# Designing an antibody Fv against an aphid homeodomain-only protein

Target, the homeodomain-only protein of Aphidinae (possibly a single domain of it): MDFSNKAANNNIPLSDEVLEVLESQFNKVKTLHSTDLEIIAAELGVRDNDVKMWYTNRLAAWRRSQGLSDCFGQL

Starting antibody Fv: VH: QVQLVQSGAEVKKPGASVKVSCKAFGYTFTDNVMHWVRQAPGQGLEWVGWILPKKGDTRYAQKFQGRVTMTRDTSISTAYMELSRLRSDDTAVYYCARLKQGRGPRLDSWGQGTMVTVSS VL: DIQMTQSPSSVSASVGDRVTIACQASQYIRSFLNWYQQRPGKAPQLLIYAASNLASGVPSRFSGSGSGTDFTLTINSLQPEDFATYYCQQSLLPPWTFGGGTKLEIK

In silico complex, binder last:
């Protein structure tokens, strides 16, 4: 029942279409550099900070889904 | 007040190259993406590409890939577009335009345009 | 690529008239639609962004509406300086394509 839940992404003002692009990029590479995020923001016409904030949140969620036991003390 | 000032008109022969400049005033040049858009006589607007001035990253429309190069000189707040192997159908006014990023992305400031005429 | 179709390609009108110009996207673009005005011999200028927001300094006689694929620019009470060519542009996904333009001429 989350049909109208466009602000569920921590109130980051990104459209569903932009979010689909960001999700696709995240699935390709989990460790994007800040420069790459600036390029993605430039291409999509969105603010750099909104993309960076989304990516930080998304990466944290992915790490939680992978289990913290294998991530402790390792790169 | 944001202002983009472009270099003057150019006349070129087929096969030559042209380099158009766009000097930015009234904002921090490295803060915004710069787009290039052209308009053939009597025709509509056609996107050429963009440059991110901070580190020089670019994207080009597929039809121009391999013929266009966008650069910048941040010390003089100037963007450049070079188009090589010119043909008569490259005759157009070439505009630089600043991208305002955000929820409603838009080209909020335009240069005056540079007429490039390609004729034999 | 998302194609943008404007109609009509030209329109004749008199000072004081109300004019509407249509723009249609080939796929859903939400409200990521800009309008630009280009007077003869001049660079384009931003008129409306995100379908309905007036750019700074644009008179209130201009308005934009629509979402999804169908968009409208309305000019209420045409003034002599409004005779120009108008372009829509989608800004959802690159490449950010322009419509073919609508030339507004004095009757």
């Amino acid at each position: 029942m989350d049909f109208s839940n466009k602000a569920a992404n921590n109130n980051i003002p990104l459209s569903d279409e932009v979010l689909e692009v960001l999700e696709s990029q995240f699935n390709k590479v989990k460790t994007l550099h800040s420069t790459d995020l600036e390029i993605i923001a430039a291409e999509l016409g969105v603010r750099d900070n909104d993309v960076k904030m989304w990516y930080t949140n998304r990466l944290a969620a992915w790490r939680r889904s992978q289990g913290l036991s294998d991530c402790f003390g390792q790169l | 007040q944001v202002q983009l000032v472009q270099s003057g008109a150019e006349v070129k022969k087929p096969g030559a190259s042209v380099k158009v400049s766009c000097k930015a005033f009234g904002y921090t040049f490295t803060d915004n993406v710069m787009h290039w858009v052209r308009q053939a006589p009597g025709q509509g607007l056609e996107w050429v590409g963009w440059i991110l001035p901070k580190k020089g990253d670019t994207r080009y429309a597929q039809k121009f890939q391999g013929r266009v190069t966008m650069t910048r000189d941040t010390s003089i707040s100037t963007a450049y577009m070079e188009l090589s192997r010119l043909r008569s159908d490259d005759t157009a006014v070439y505009y630089c335009a600043r991208l305002k990023q955000g929820r409603g992305p838009r080209l909020d400031s335009w240069g005056q345009g540079t007429m490039v005429t390609v004729s034999s | 690529d998302i194609q943008m179709t404007q109609s009509p390609s030209s329109v004749s009108a008199s000072v004081g008239d109300r004019v509407t110009i249509a723009c249609q996207a080939s796929q859903y673009i939400r409200s990521f639609l800009n309008w630009y005005q280009q007077r003869p011999g001049k660079a384009p200028q931003l008129l409306i962004y995100a379908a309905s927001n007036l750019a700074s300094g644009v008179p209130s006689r201009f308005s934009g509406s629509g979402s999804g694929t169908d968009f409208t620019l309305t000019i209420n009470s045409l003034q002599p300086e409004d005779f120009a060519t108008y372009y829509c542009q989608q800004s959802l996904l690159p490449p950010w394509t322009f419509g073919g333009g609508t030339k507004l001429e004095i009757k």

The site was an acidic, largely helical surface. Target residues Thr35 to Leu44 presented Glu38 and Glu43 beside the nonpolar Ile39 and Ala42, before the chain turned into a loop at Gly45. Heavy Val33 and Trp50 covered target Ala42, heavy Arg59 formed a salt bridge with target Glu43, and CDR-H3 hydrogen-bonded to the loop's backbone. Light Arg30 paired with target Glu17 on another helix.

All structures and binding effects here were predicted by a model rather than measured, so experiments might disagree. Residues are numbered sequentially along each chain, with antibody positions marked heavy or light. Each design was made from, and compared with, the best so far, called the parent.

## 1. Heavy p.Asp57Tyr

The heavy p.Asp57Tyr variant's predicted affinity rose above that of the starting antibody, and it became the parent. In CDR-H2, aspartate had rested against target Ile39, whereas tyrosine lay against target Thr35 and Glu38 and hydrogen-bonded to the latter. Trading a negative charge for an aromatic hydrogen-bond donor plausibly suited this acidic helix.

The pose also shifted, so other contacts may have contributed. Heavy Lys54 and Lys55 gained salt bridges to target Asp48 and Glu38, respectively, and heavy Leu99 replaced heavy Gln101 against target Gly45. Heavy Leu52 left target Glu38, and heavy Lys55 lost its hydrogen bond to target Thr35.

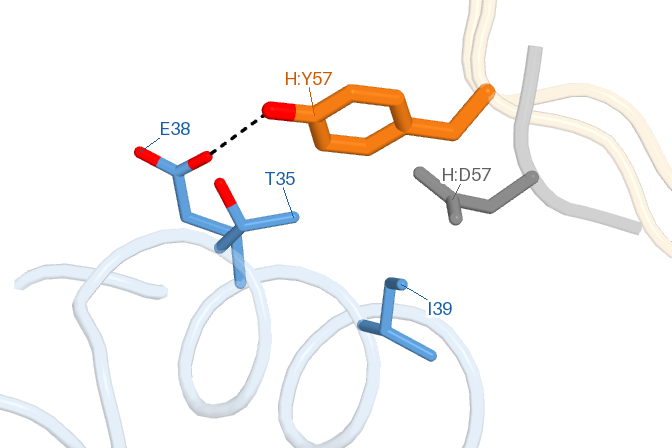
Heavy p.Asp57Tyr, with the old side chain gray, the new one orange, and target Thr35, Glu38 and Ile39 blue. In every panel, a dashed line is a polar contact in that particular model; the description keeps to bonds found in a majority of the models.

## 2. Heavy p.Tyr57Lys

For heavy p.Tyr57Lys, the predicted outcome was a loss of affinity. Lysine only grazed target Thr35, Glu38 and Ile39, giving up tyrosine's packing and hydrogen bond. Heavy Lys54 also lost its salt bridge, and heavy Lys55 came near the like-charged target Lys52. Even beside a glutamate, positive charge seemed a poor substitute for the ring, and tyrosine stayed.

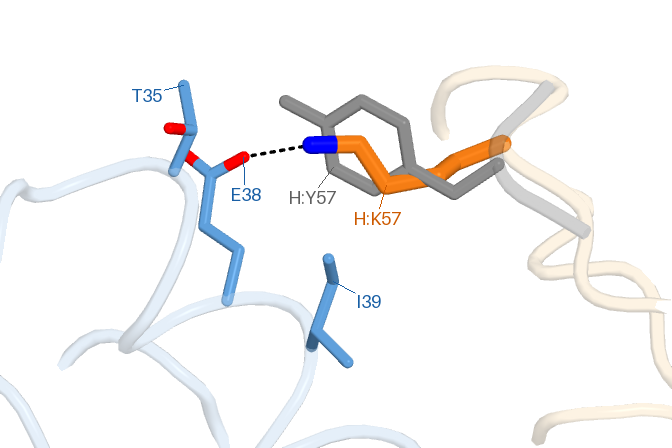
Heavy p.Tyr57Lys with target Thr35, Glu38 and Ile39.

## 3. Heavy p.Val33Phe

The modelled effect of heavy p.Val33Phe was greatly reduced target engagement relative to the parent. This CDR-H1 valine had sat against target Ala42. The variant yielded no reliable pose, so its contacts could not be read, but a phenyl ring may have been too large for a spot so close to the helix. Valine was retained.

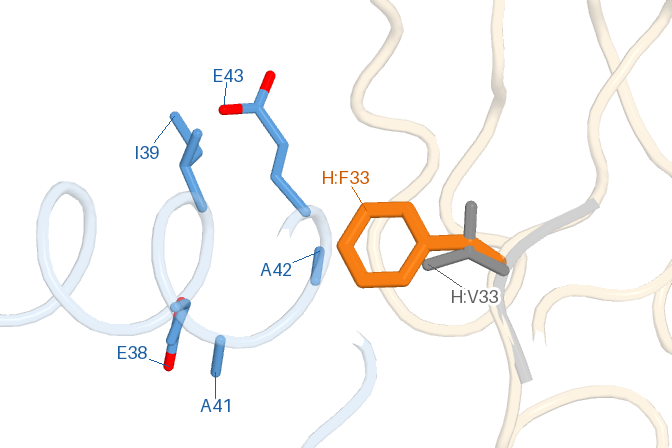
Heavy p.Val33Phe laid onto the parent's pose, with target Glu38, Ile39, Ala41, Ala42 and Glu43.

## 4. Heavy p.Val33Ile

The heavy p.Val33Ile variant's computed affinity sank far below the parent's. Isoleucine keeps valine's branching and adds just one carbon, yet the antibody again could not be placed with confidence. With both larger residues rejected, the likely lesson was that the contact with target Ala42 had little room to spare.

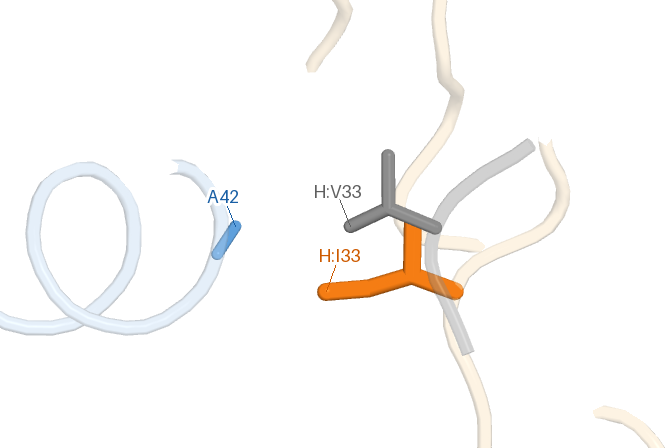
Heavy p.Val33Ile beside target Ala42.

## 5. Heavy p.Lys100Leu

For heavy p.Lys100Leu, the prediction was essentially no change in affinity. Both side chains at this CDR-H3 position merely brushed target Gly45, although neighbouring heavy Gln101 gained contact with that glycine. The position appeared too peripheral for the choice between charge and hydrophobicity to matter, and the parent was kept.

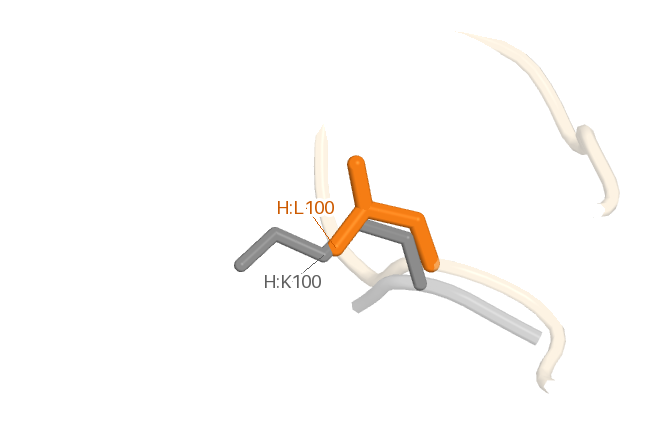
Heavy p.Lys100Leu, with no target residue near enough to draw.

## 6. Heavy p.Lys54Asp

Heavy p.Lys54Asp reduced predicted target engagement and was dropped. The CDR-H2 lysine had formed a salt bridge with target Asp48, while aspartate found no stable partner. Heavy Lys55 settled against target Glu38 but also approached the positive target Lys52. Reversing the charge probably removed a useful attraction to the acidic surface.

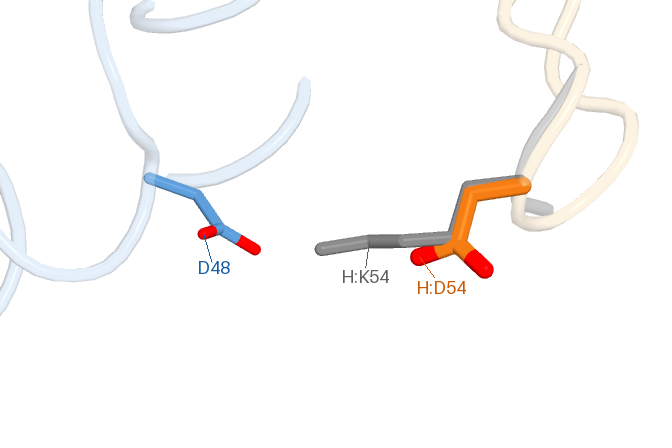
Heavy p.Lys54Asp with target Asp48.

## 7. Heavy p.Pro105Leu

The heavy p.Pro105Leu variant's expected affinity fell below the parent's, so proline remained. Both residues at this CDR-H3 position touched target Leu44, but in the variant light Phe32 lost its own contact with that leucine. The new side chain may have disturbed this shared packing, a cost apparently not repaid by heavy Tyr57 reaching target Ile39.

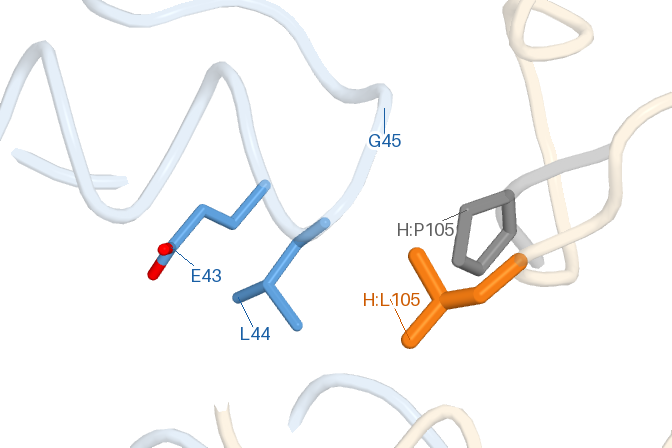
Heavy p.Pro105Leu with target Glu43, Leu44 and Gly45.

## 8. Heavy p.Tyr57Gly

For heavy p.Tyr57Gly, the predicted outcome was a large loss of affinity. No dependable pose emerged. Glycine had no side chain to replace tyrosine's contacts with target Thr35 and Glu38, and it may also have loosened CDR-H2. Alongside the lysine design, this suggested that tyrosine did more than remove the original negative charge, and it was retained.

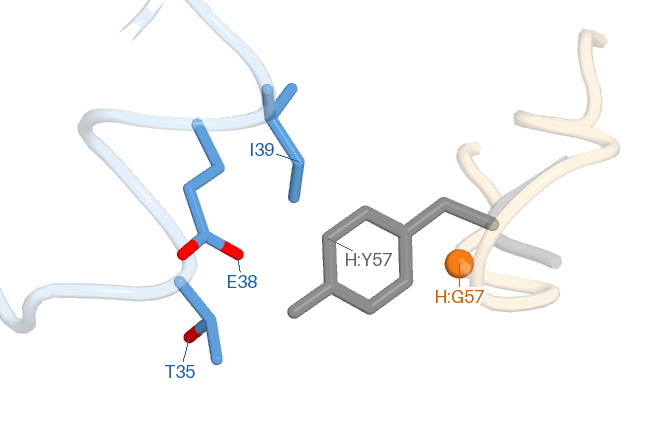
Heavy p.Tyr57Gly with target Thr35, Glu38 and Ile39.

## 9. Heavy p.Pro105Ile

With heavy p.Pro105Ile, modelled target engagement was comparable to the parent's. Isoleucine kept proline's contact with target Leu44 and added target Glu43, while heavy Tyr57 again reached target Ile39. This time light Phe32 held its contact with target Leu44, which may explain why isoleucine was tolerated where leucine was not. The mutation was not carried forward.

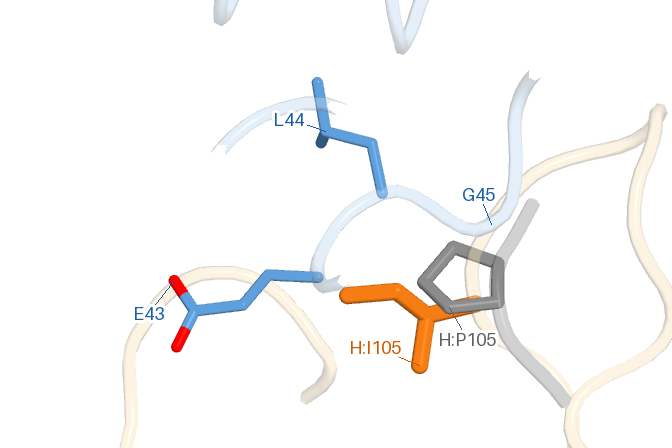
Heavy p.Pro105Ile with target Glu43, Leu44 and Gly45.

## 10. Heavy p.Gln101Met

The heavy p.Gln101Met variant's predicted affinity climbed above the parent's, making it the new parent. In CDR-H3, glutamine had lain along target Val46 and Arg47. Methionine preserved both contacts and extended them to target Gly45. A flexible, nonpolar side chain of similar length probably fitted this loop more closely, without an amide that would be costly to pull out of water.

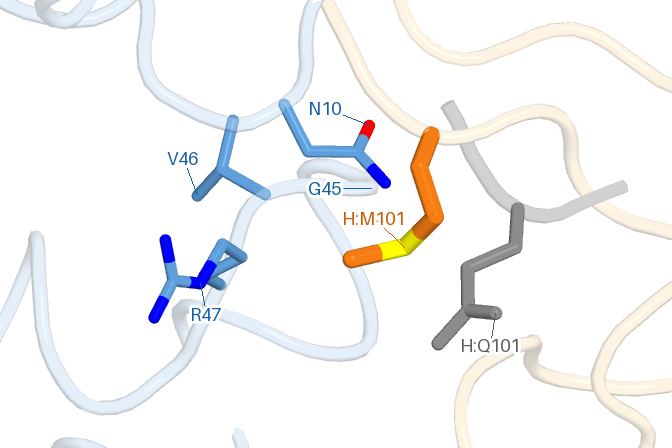
Heavy p.Gln101Met with target Asn10, Gly45, Val46 and Arg47.

## 11. Light p.Arg30Ser

For light p.Arg30Ser, the computed outcome was no appreciable change in affinity. In the parent, this CDR-L1 arginine lay against target Glu20 and Val21 and formed a salt bridge with the glutamate. Serine hydrogen-bonded to target Glu20 instead, as did light Tyr28, and heavy Arg103 paired with target Glu17. These polar contacts may have offset the loss, and the parent stood.

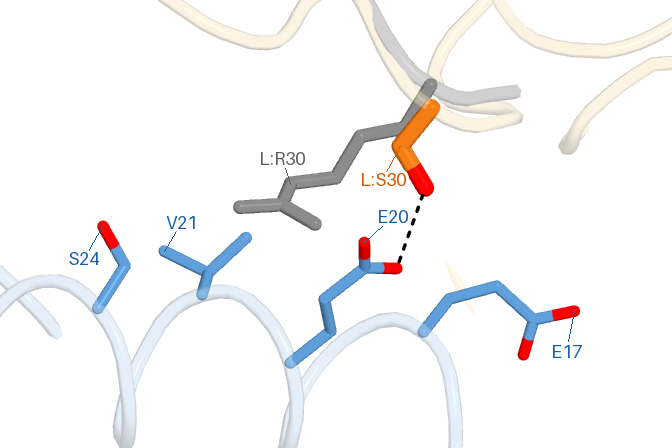
Light p.Arg30Ser with target Glu17, Glu20, Val21 and Ser24.

## 12. Heavy p.Arg103Tyr

The predicted effect of heavy p.Arg103Tyr was weaker target engagement, and arginine was kept. That CDR-H3 arginine had only skimmed target Ser15, whereas tyrosine pressed against target Ser15 and Glu17 and hydrogen-bonded to the latter. These added contacts did not explain the result. Losing a positive charge near an acidic surface was one possible cause.

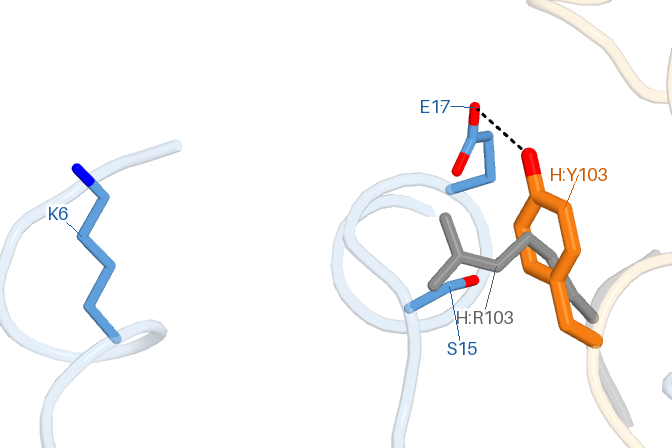
Heavy p.Arg103Tyr with target Lys6, Ser15 and Glu17.

## 13. Heavy p.Trp50Lys

The heavy p.Trp50Lys variant's modelled affinity dropped far below the parent's, and it was discarded. The CDR-H2 tryptophan had spanned target Ile39, Ala42 and Glu43, with a hydrogen bond to the glutamate. Lysine gave no trustworthy pose. Although its charge could complement glutamate, its slender chain presumably could not replace a broad ring over the helix's nonpolar patch.

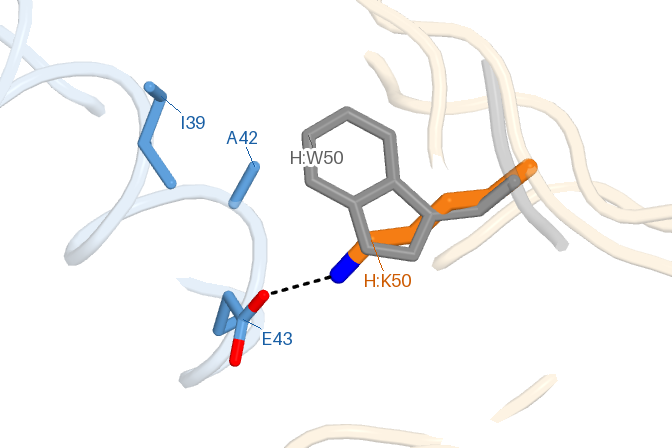
Heavy p.Trp50Lys with target Ile39, Ala42 and Glu43.

## 14. Light p.Pro94Asn

For light p.Pro94Asn, the prediction was roughly unchanged affinity. In CDR-L3, asparagine replaced proline's packing against target Glu43 with a hydrogen bond. However, that glutamate lost its hydrogen bond to heavy Trp50 and its salt bridge to heavy Arg59, which moved onto target Ile39. Heavy Arg103 meanwhile paired with target Glu17. The exchanges seemed to cancel, and proline stayed.

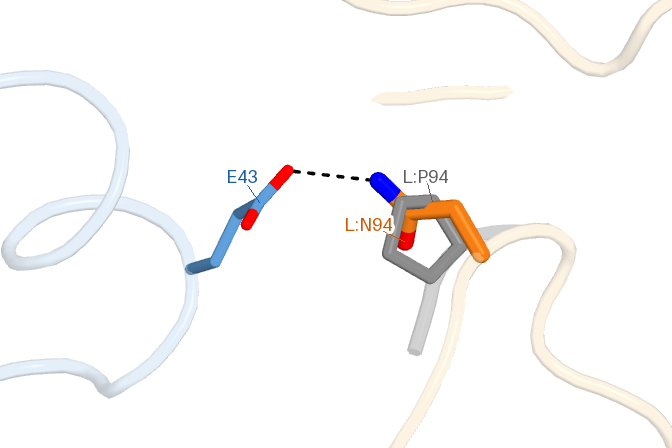
Light p.Pro94Asn beside target Glu43.

## 15. Heavy p.Leu99Met

Heavy p.Leu99Met improved computed target engagement, and this design became the parent. Methionine touched target Gly45 just as leucine had, but the rest of CDR-H3 adjusted. The backbones of heavy Arg103 and Gly104 gained hydrogen bonds to the backbone of target Gly45, and heavy Met101 traded target Arg47 for Ala42. The unbranched side chain may have helped indirectly, by letting the two loops settle together.

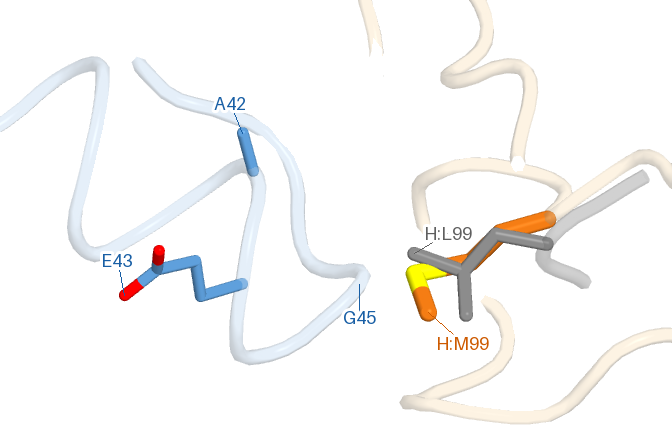
Heavy p.Leu99Met with target Ala42, Glu43 and Gly45.

## 16. Light p.Trp96Arg

The light p.Trp96Arg variant's predicted affinity stayed about level with the parent's. The CDR-L3 tryptophan had leaned on target Glu43, while arginine formed a salt bridge with it and a hydrogen bond to its backbone. Heavy Met101 gained target Ala41, but heavy Arg59 lost its packing against target Glu43. Another arginine perhaps added little at an already paired glutamate, and tryptophan was kept.

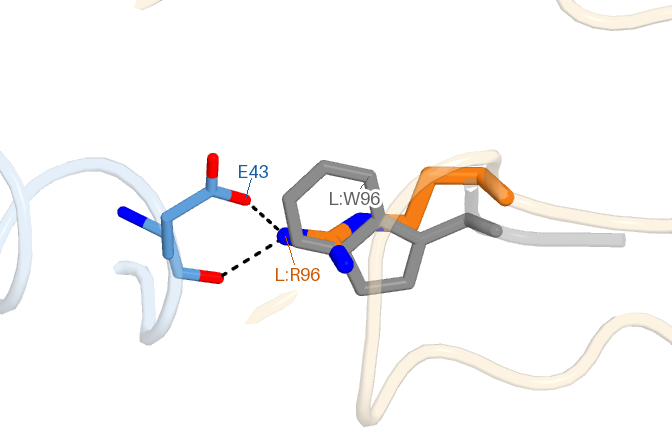
Light p.Trp96Arg beside target Glu43.

## What this target wants from a binder

The best design was design 15, which combined heavy p.Asp57Tyr, p.Gln101Met and p.Leu99Met. Its predicted binding was far better than the starting antibody's, although its interface was modelled with only moderate confidence.

Final sequence: VH: QVQLVQSGAEVKKPGASVKVSCKAFGYTFTDNVMHWVRQAPGQGLEWVGWILPKKGYTRYAQKFQGRVTMTRDTSISTAYMELSRLRSDDTAVYYCARMKMGRGPRLDSWGQGTMVTVSS VL: DIQMTQSPSSVSASVGDRVTIACQASQYIRSFLNWYQQRPGKAPQLLIYAASNLASGVPSRFSGSGSGTDFTLTINSLQPEDFATYYCQQSLLPPWTFGGGTKLEIK

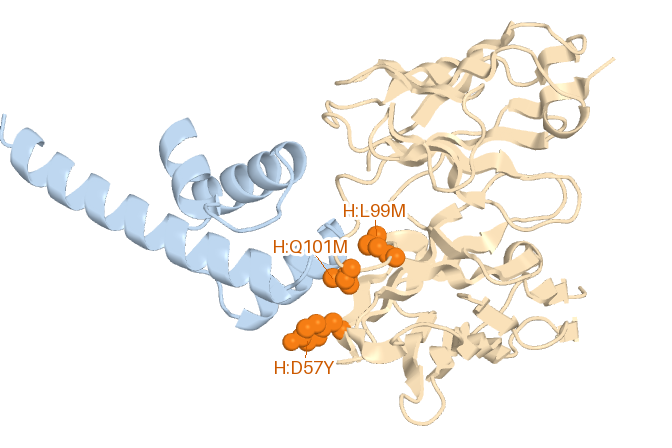
The final complex, with the target pale blue, the antibody pale orange, and side chains that differ from the start as orange spheres.

On the target helix, the predictions favoured a close fit: a small valine at heavy 33 against target Ala42, tryptophan at heavy 50 across target Ile39, Ala42 and Glu43, and a hydrogen-bonding tyrosine at heavy 57 beside target Glu38. Around target Gly45, they favoured flexible, nonpolar methionines at heavy 99 and 101, together with backbone hydrogen bonds from heavy 102 to 104. Heavy Pro105 and light Phe32 shared target Leu44, while heavy Lys55 and Arg59 paired with target Glu38 and Glu43, respectively.

The predictions also favoured keeping the positive heavy Lys54 and Arg103, although neither formed a salt bridge in the final model. Heavy 100 and light 30, 94 and 96 tolerated the replacements tried, as heavy 105 did isoleucine, without clear benefit. The changes they disfavoured were enlarging heavy Val33, putting leucine at heavy 105, and giving up the aromatic ring at heavy 50 or 57, even for a charge complementary to this acidic target.